# Side-chain preferences of a minibinder against a MarR family regulator

An arginine flanked by two serines, at the start of a helix, was the most distinctive residue of the site studied here. The target was a MarR family transcriptional regulator from Actinomycetota, and the binder was an 87-residue minibinder. All structures and changes in binding came from computer prediction, not from the laboratory.

Target sequence: MSAAADVDGGPVRTGDGPGGGPWLDAHEQRVWRSYLEGTQRLWEHLGAVLDADGDVPLQEYEVLVRLSETPGGSLRMSELAHALVHSRSRLTHTVGRMEARGLVERRACPDDGRGVLCVVTDEGRAALERHAPAHVASVRAALFDLLEPAEVDALGSALEKVAANLRG

Starting binder: DDDDDEDLDEAELKNELIELVKDFDEDGLNEGGVLDADKIEAAILFSPDDEVMLDIAQELYRLAAGHPRFQRRVRRFLRRFRRFRRR

Structure prediction before any mutation:
Amino acid sequence: MSAAADVDGGPVRTGDGPGGGPWLDAHEQRVWRSYLEGTQRLWEHLGAVLDADGDVPLQEYEVLVRLSETPGGSLRMSELAHALVHSRSRLTHTVGRMEARGLVERRACPDDGRGVLCVVTDEGRAALERHAPAHVASVRAALFDLLEPAEVDALGSALEKVAANLRG
Amino acid sequence: DDDDDEDLDEAELKNELIELVKDFDEDGLNEGGVLDADKIEAAILFSPDDEVMLDIAQELYRLAAGHPRFQRRVRRFLRRFRRFRRR
């Protein structure tokens, strides 16, 4: 069934789009635009907060967090890339810079001589501790403080479904 | 692409070669899994001899036959690595 433009004058598309599935309806289009703008502004803000502190950009901060959450403070480079949703090449670049600054180190895997562990150092842990309070406060103020508990639950559930579907 | 600036650093060259090997693998150019990217990463990082980097880069160049954009990246690495070795 085709529909006319809605009362607010935005074009309304009905039926199937060029990819064989239906076009997004007017509500879905508004949600999609809000998602794009909201996430882009959030990511920019979080990066700017860490950049203002001067020594650990957001990408490096995320490496430190993931390693510190792991018992022993280490992961294989391939496992770390998977966990951060980074290409292995991009992670190598980031880890190389962090290693040059003493925040992590790469070690041969002890079990099989294959692969490389990335291990957080004491200085890496100290950098995480210095920056975590401001970063957590920024995440809280810019996202969670704006949401009701049901919205927090819905956000988590929705993104878990998307991630599970796209995980390769 | 301004590869002739600044001093060459062995650690940077190691990371650059590892990135090339991982791109080769992840871009689907490593047909049949001929290169073991994890083992090569370890060899580059932990070998006491920089001849291993030359050997790996030359093999990568040979395996990248038919992929001229990628071969150009490997040739650029080889040029920079040879300059480093002369120092």
């Amino acid at each position: 069934m085709s529909a006319a433009a809605d009362v607010d004058g935005g074009p309304v598309r009905t039926g199937d789009g060029p990819g064989g599935g239906p076009w997004l309806d007017a509500h879905e289009q508004r949600v999609w635009r809000s998602y794009l703008e909201g996430t882009q502004r959030l990511w920019e803000h979080l990066g700017a907060v860490l950049d203002a502190d001067g020594d650990v950009p957001l990408q490096e901060y995320e490496v430190l967090v993931r390693l510190s959450e792991t018992p022993g403070g280490s992961l294989r480079m391939s496992e770390l890339a998977h966990a951060l949703v980074h290409s292995r090449s991009r992670l190598t670049h980031t880890v190389g810079r962090m290693e040059a600054r003493g925040l992590v180190e790469r070690r041969a895997c002890p079990d099989d001589g294959r692969g490389v562990l990335c291990v957080v150092t004491d200085e890496g842990r100290a950098a995480l501790e210095r920056h975590a309070p401001a970063h957590v406060a920024s995440v809280r103020a810019a996202l969670f403080d704006l949401l009701e508990p049901a919205e927090v639950d819905a956000l988590g559930s929705a993104l878990e479904k998307v991630a599970a579907n796209l995980r390769g | 692409d301004d590869d002739d600036d600044e001093d060459l650093d062995e650690a940077e060259l190691k990371n650059e070669l590892i990135e090339l090997v991982k791109d080769f693998d992840e871009d689907g150019l490593n047909e049949g899994g001929v290169l073991d990217a994890d083992k090569i990463e370890a060899a580059i990082l932990f070998s006491p001899d920089d001849e291993v980097m030359l050997d790996i880069a030359q093999e990568l160049y040979r395996l990248a036959a038919g992929h001229p954009r990628f071969q150009r990246r490997v040739r650029r690495f080889l040029r920079r690595f040879r300059r480093f070795r002369r120092r």

In the starting model, the binder's first helix lay against target residues S87 to H93, which include that arginine, R88. Its second helix met the target strands bearing R106 to A108 and V116, while a binder loop reached target R114. Each mutant carried one swap and was compared with the current lead, initially the starting binder.

## 1. F46L

Predicted affinity decreased sharply with F46L. In the binder's second helix, F46 had rested against target R106, R107, A108 and V116, whereas the leucine mutant could not be placed reliably. A flat ring probably covered this strand surface better than a smaller, branched group.

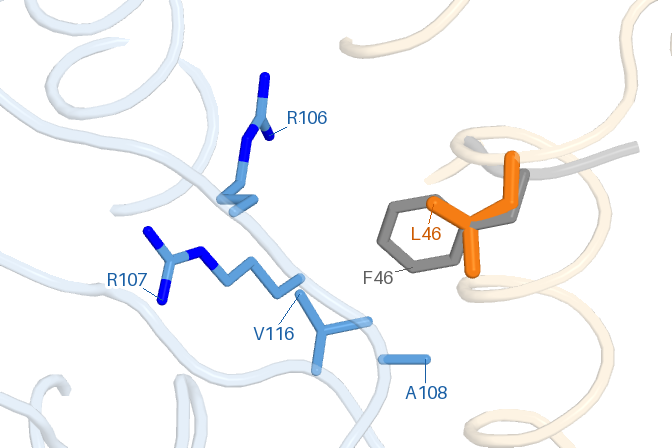
F46L beside target R106, R107, A108 and V116, with the old side chain gray, the new one orange and target residues blue. The close-ups each come from a single predicted structure, whose polar contacts are dashed; the description keeps to bonds found in a majority of the models.

## 2. E19K

E19K, in the first helix, was predicted to be severely damaging. The glutamate had touched target T92 and H93, with a hydrogen bond to H93 and a backbone hydrogen bond to S89. Lysine, which cannot accept a hydrogen bond through its charged amine, left the binding mode uncertain.

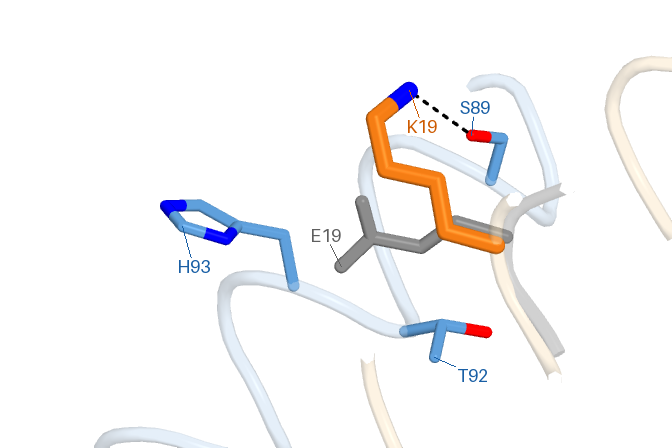
E19K with target S89, T92 and H93.

## 3. E16K

Computed binding went up with E16K, which became the current lead. Neither side chain at this first-helix position touched the target consistently, so the contacts did not explain the gain. An indirect effect of charge on the highly acidic binder was one possibility.

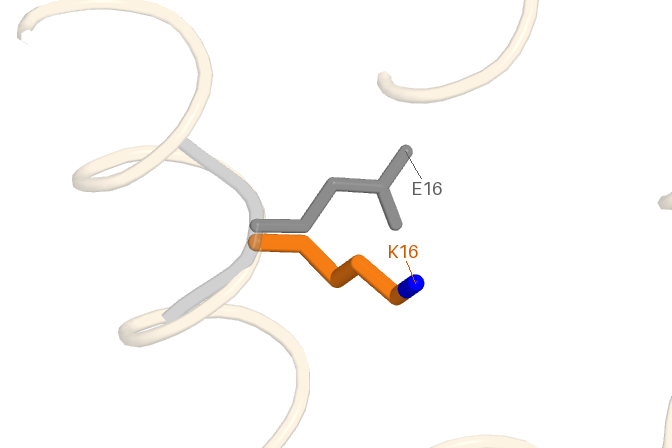
E16K, with no target residue near enough to be drawn.

## 4. E41V

The E41V mutant ranked far worse. Binder E41, in the second helix, had lain against target V116, and no dependable complex emerged with valine. Although valine might seem a natural hydrophobic partner, it gave up both reach and negative charge near an arginine-rich surface.

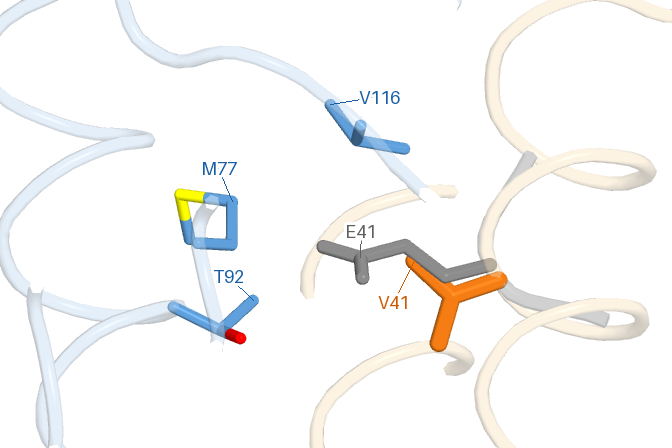
E41V, laid onto the earlier design's pose, with target M77, T92 and V116.

## 5. I18Q

I18Q was greatly inferior by the score. The first-helix isoleucine had leaned on target T92, and the glutamine mutant found no convincing placement. A branched hydrocarbon plausibly suited the threonine's methyl group better than a flexible, polar amide did.

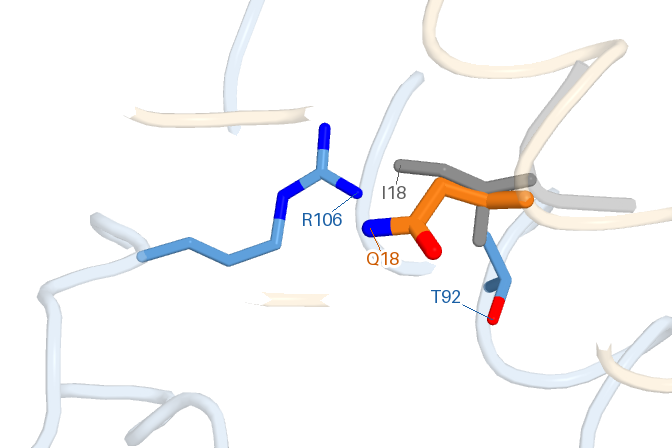
I18Q with target T92 and R106.

## 6. L45V

With L45V, computed binding went down steeply. From the second helix, leucine had spanned target R106 and V116. Valine merely grazed V116, and binder F46 lost its own contact with that residue. Being one carbon shorter apparently left valine unable to fill the space.

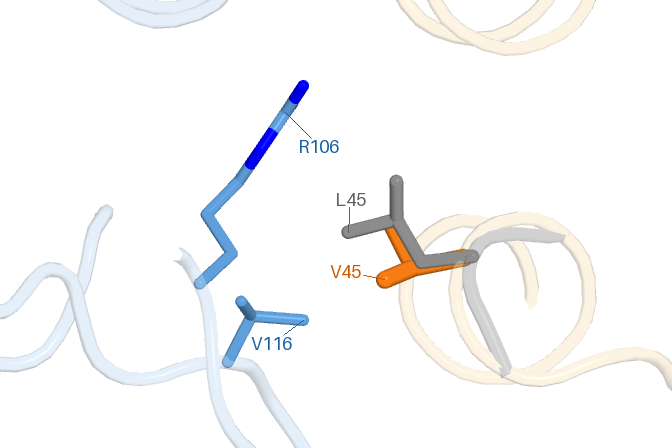
L45V with target R106 and V116.

## 7. E19N

E19N caused a large decrease in predicted affinity. In place of glutamate's contacts with target S89, T92 and H93, there was no trustworthy arrangement to inspect. Asparagine can form hydrogen bonds, but it is neutral and may have been too short to reach the histidine.

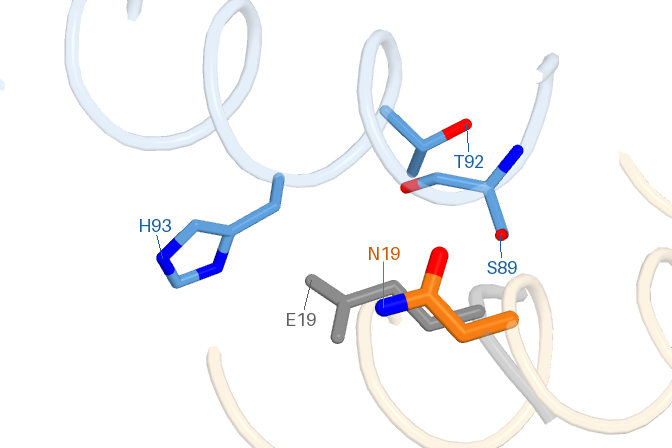
E19N with target S89, T92 and H93.

## 8. E41D

Shortening the acid through E41D was predicted to be highly damaging. Aspartate only brushed target V116, while binder K22 lost its hydrogen bond to target T92 and binder F46 drew away from V116. Charge alone was therefore insufficient, and the failure of both shorter replacements suggested that length mattered.

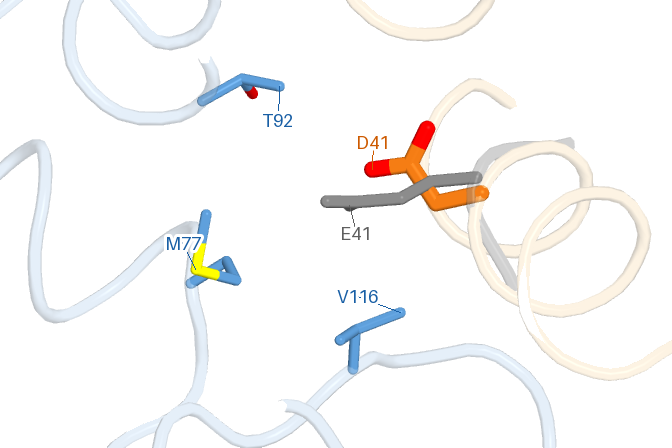
E41D with target M77, T92 and V116.

## 9. E19K

Tested again, now alongside K16, E19K ranked far worse than the current lead. Once more the model could not settle on a complex. Losing the acidic partner of target H93 seemed costly whichever charge the binder carried at position 16.

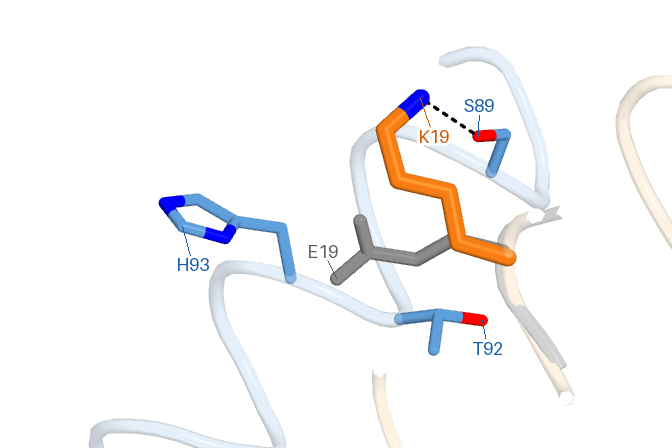
E19K with target S89, T92 and H93.

## 10. E19Q

Predicted affinity decreased with E19Q, though less than with lysine or asparagine. Glutamine stayed against target T92 and H93 but lost the hydrogen bonds to S89 and H93. Its similar shape seemed to preserve the fit without replacing the carboxylate's polar role.

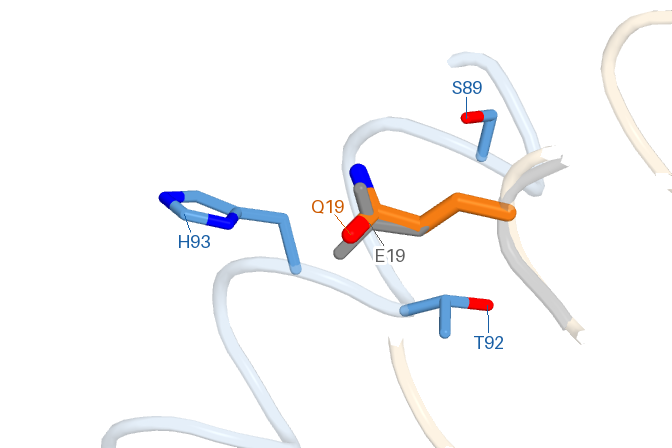
E19Q with target S89, T92 and H93.

## 11. F46Y

F46Y proved markedly inferior by the score. Phenylalanine's contacts with target R106 to A108 and V116 gave way to an ill-defined binding mode. Since the ring was retained, the added hydroxyl may have crowded the surface or been buried without a partner.

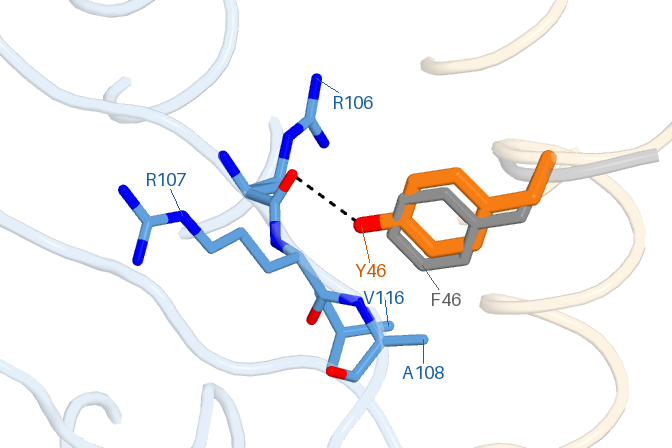
F46Y with target R106, R107, A108 and V116.

## 12. D36T

Computed binding fell a long way with D36T. This binder loop aspartate had formed a salt bridge with target R114, which neutral threonine cannot do. The mutant had no reliable position on the target, suggesting that the charge pair helped anchor the loop.

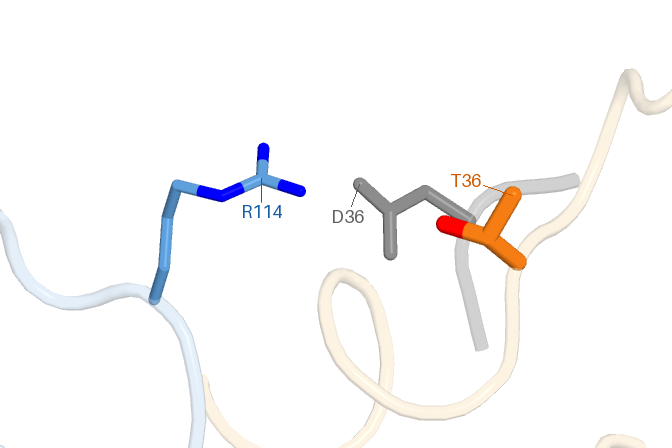
D36T, laid onto the earlier design's pose, with target R114.

## 13. A42R

A42R was predicted to be tolerated, with no clear gain, and was not kept. The second-helix alanine had scarcely reached target G115 and V116. Arginine touched target A108, G113 and R114 and hydrogen-bonded to the backbone of C109, D112, G113 and G115. Meanwhile, binder K22 lost its bond to target T92. The new contacts may have been offset by the cost of confining a flexible positive side chain near R114.

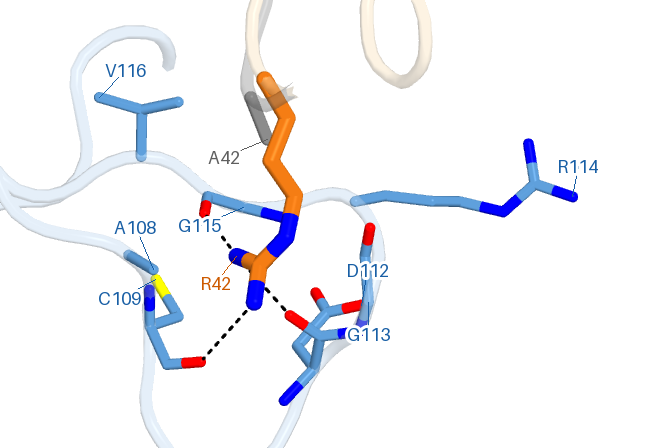
A42R with target A108, C109 and D112 to V116.

## 14. E19L

The E19L mutant ranked much worse. Leucine touched target S89, T92 and H93, but the hydrogen bonds disappeared. Together with the other swaps here, this implied that filling the space was no substitute for an acid of glutamate's length.

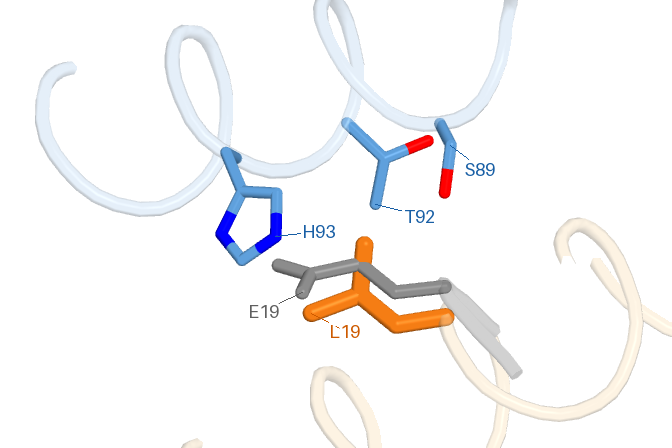
E19L with target S89, T92 and H93.

## 15. A42V

Predicted affinity increased with A42V, and this mutant became the current lead. Valine settled against target R114 and G115, improving on alanine's marginal contact, and binder K39 also came to touch R114. The gain came despite binder K22 losing its bond to target T92 and binder F46 leaving target V116. Compact, uncharged bulk probably filled the gap at less cost than arginine had.

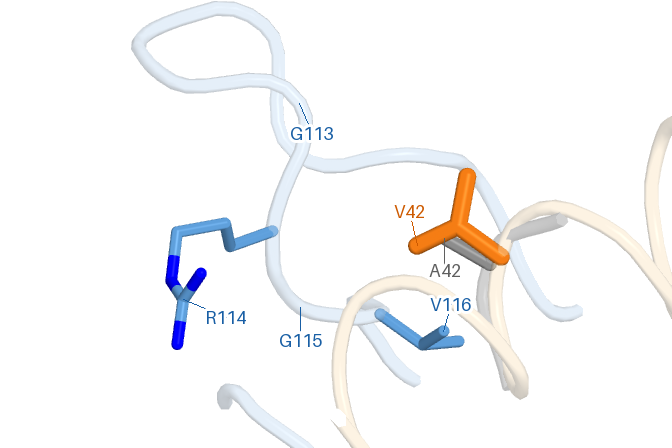
A42V with target G113, R114, G115 and V116.

## 16. F46M

F46M was predicted to be very damaging. Methionine retained target R107 and A108 but lost R106. New hydrogen bonds involving backbone atoms, from binder N15 to target T92 and from binder E19 and E26 to target S89, did not compensate. As with leucine and tyrosine, the result pointed to a need for phenylalanine's flat, nonpolar shape.

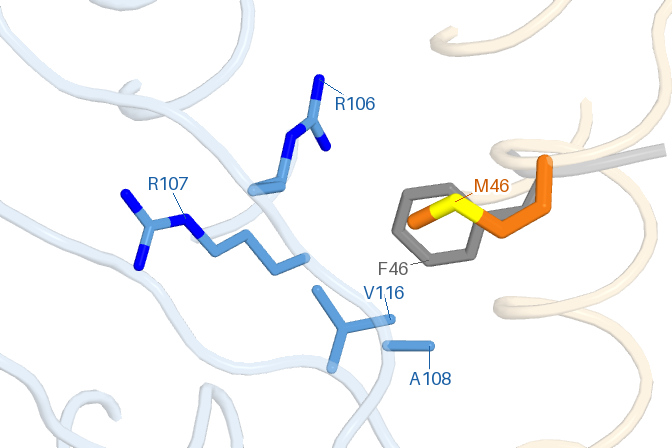
F46M with target R106, R107, A108 and V116.

## 17. K22F

K22F was predicted to be strongly advantageous and was adopted as the current lead. The first-helix lysine had touched target R88 and S89, holding its positive charge close to the arginine's. Phenylalanine kept both contacts without that repulsion, which was the likely source of the gain. Its ring may also have lain favorably against the arginine.

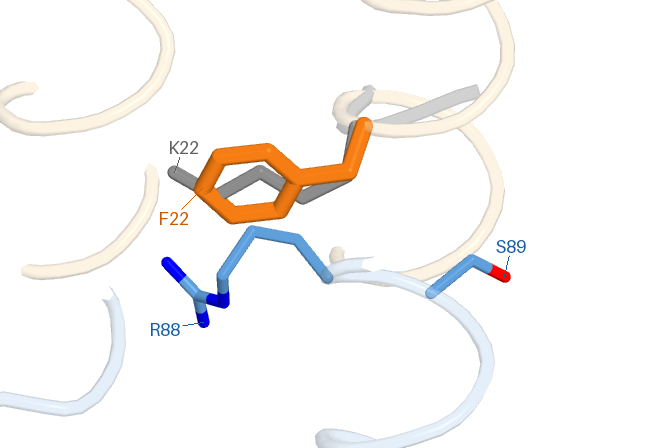
K22F with target R88 and S89.

## 18. E26D

E26D left computed binding essentially unchanged and was not retained. The first-helix glutamate had touched target S87 and R88 and hydrogen-bonded to the R88 backbone, whereas aspartate only skimmed both residues. Those close contacts evidently added little, although the negative charge, present in both designs, remained untested.

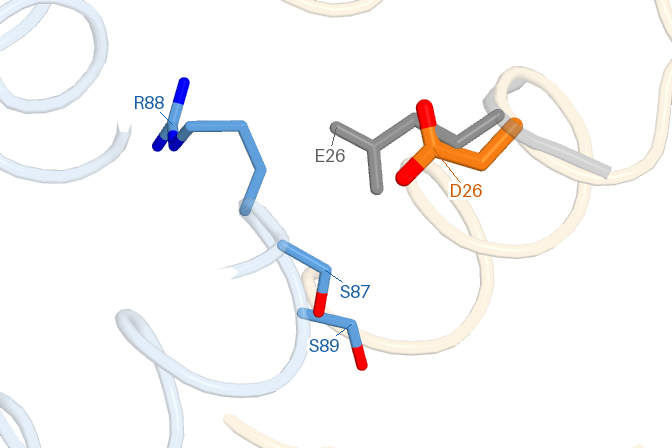
E26D with target S87, R88 and S89.

## The resulting design and the preferences of the site

The best design combined E16K, A42V and K22F. It ranked far better than the starting binder, and its interface was predicted with confidence.

Final binder: DDDDDEDLDEAELKNKLIELVFDFDEDGLNEGGVLDADKIEVAILFSPDDEVMLDIAQELYRLAAGHPRFQRRVRRFLRRFRRFRRR

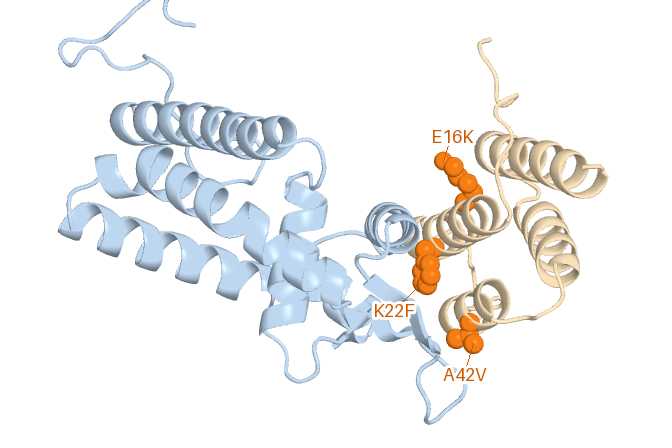
The whole final complex, with the target pale blue, the binder pale orange and side chains differing from the start as orange spheres.

Along the target helix, the predictions favored isoleucine at binder position 18 against T92, glutamate at 19 against H93, and phenylalanine at 22 against R88 and S89. Binder position 26 accepted either acid, and lysine was preferred to glutamate at 16 for reasons that remained unclear. Binder N15 and D23 hydrogen-bonded to target R106 and S89 respectively, but were never varied.

Across the target strands and loop, the predictions favored leucine at binder position 45 and phenylalanine at 46 to cover the surface around R106, with a compact valine at 42 beside R114 and G115. They also favored aspartate at binder position 36 and full-length glutamate at 41. In the final model, binder D36 and the untested D38 formed salt bridges with target R114, while binder E41 paired with target R88 and touched V116.

The changes to avoid, by these predictions, were a positive charge beside target R88, loss of the acid at binder position 19 or 36, shorter side chains at 41 or 45, a polar replacement at 18, and even close substitutes for F46. Overall, the modelled site preferred closely fitted nonpolar groups supported by well-placed acids.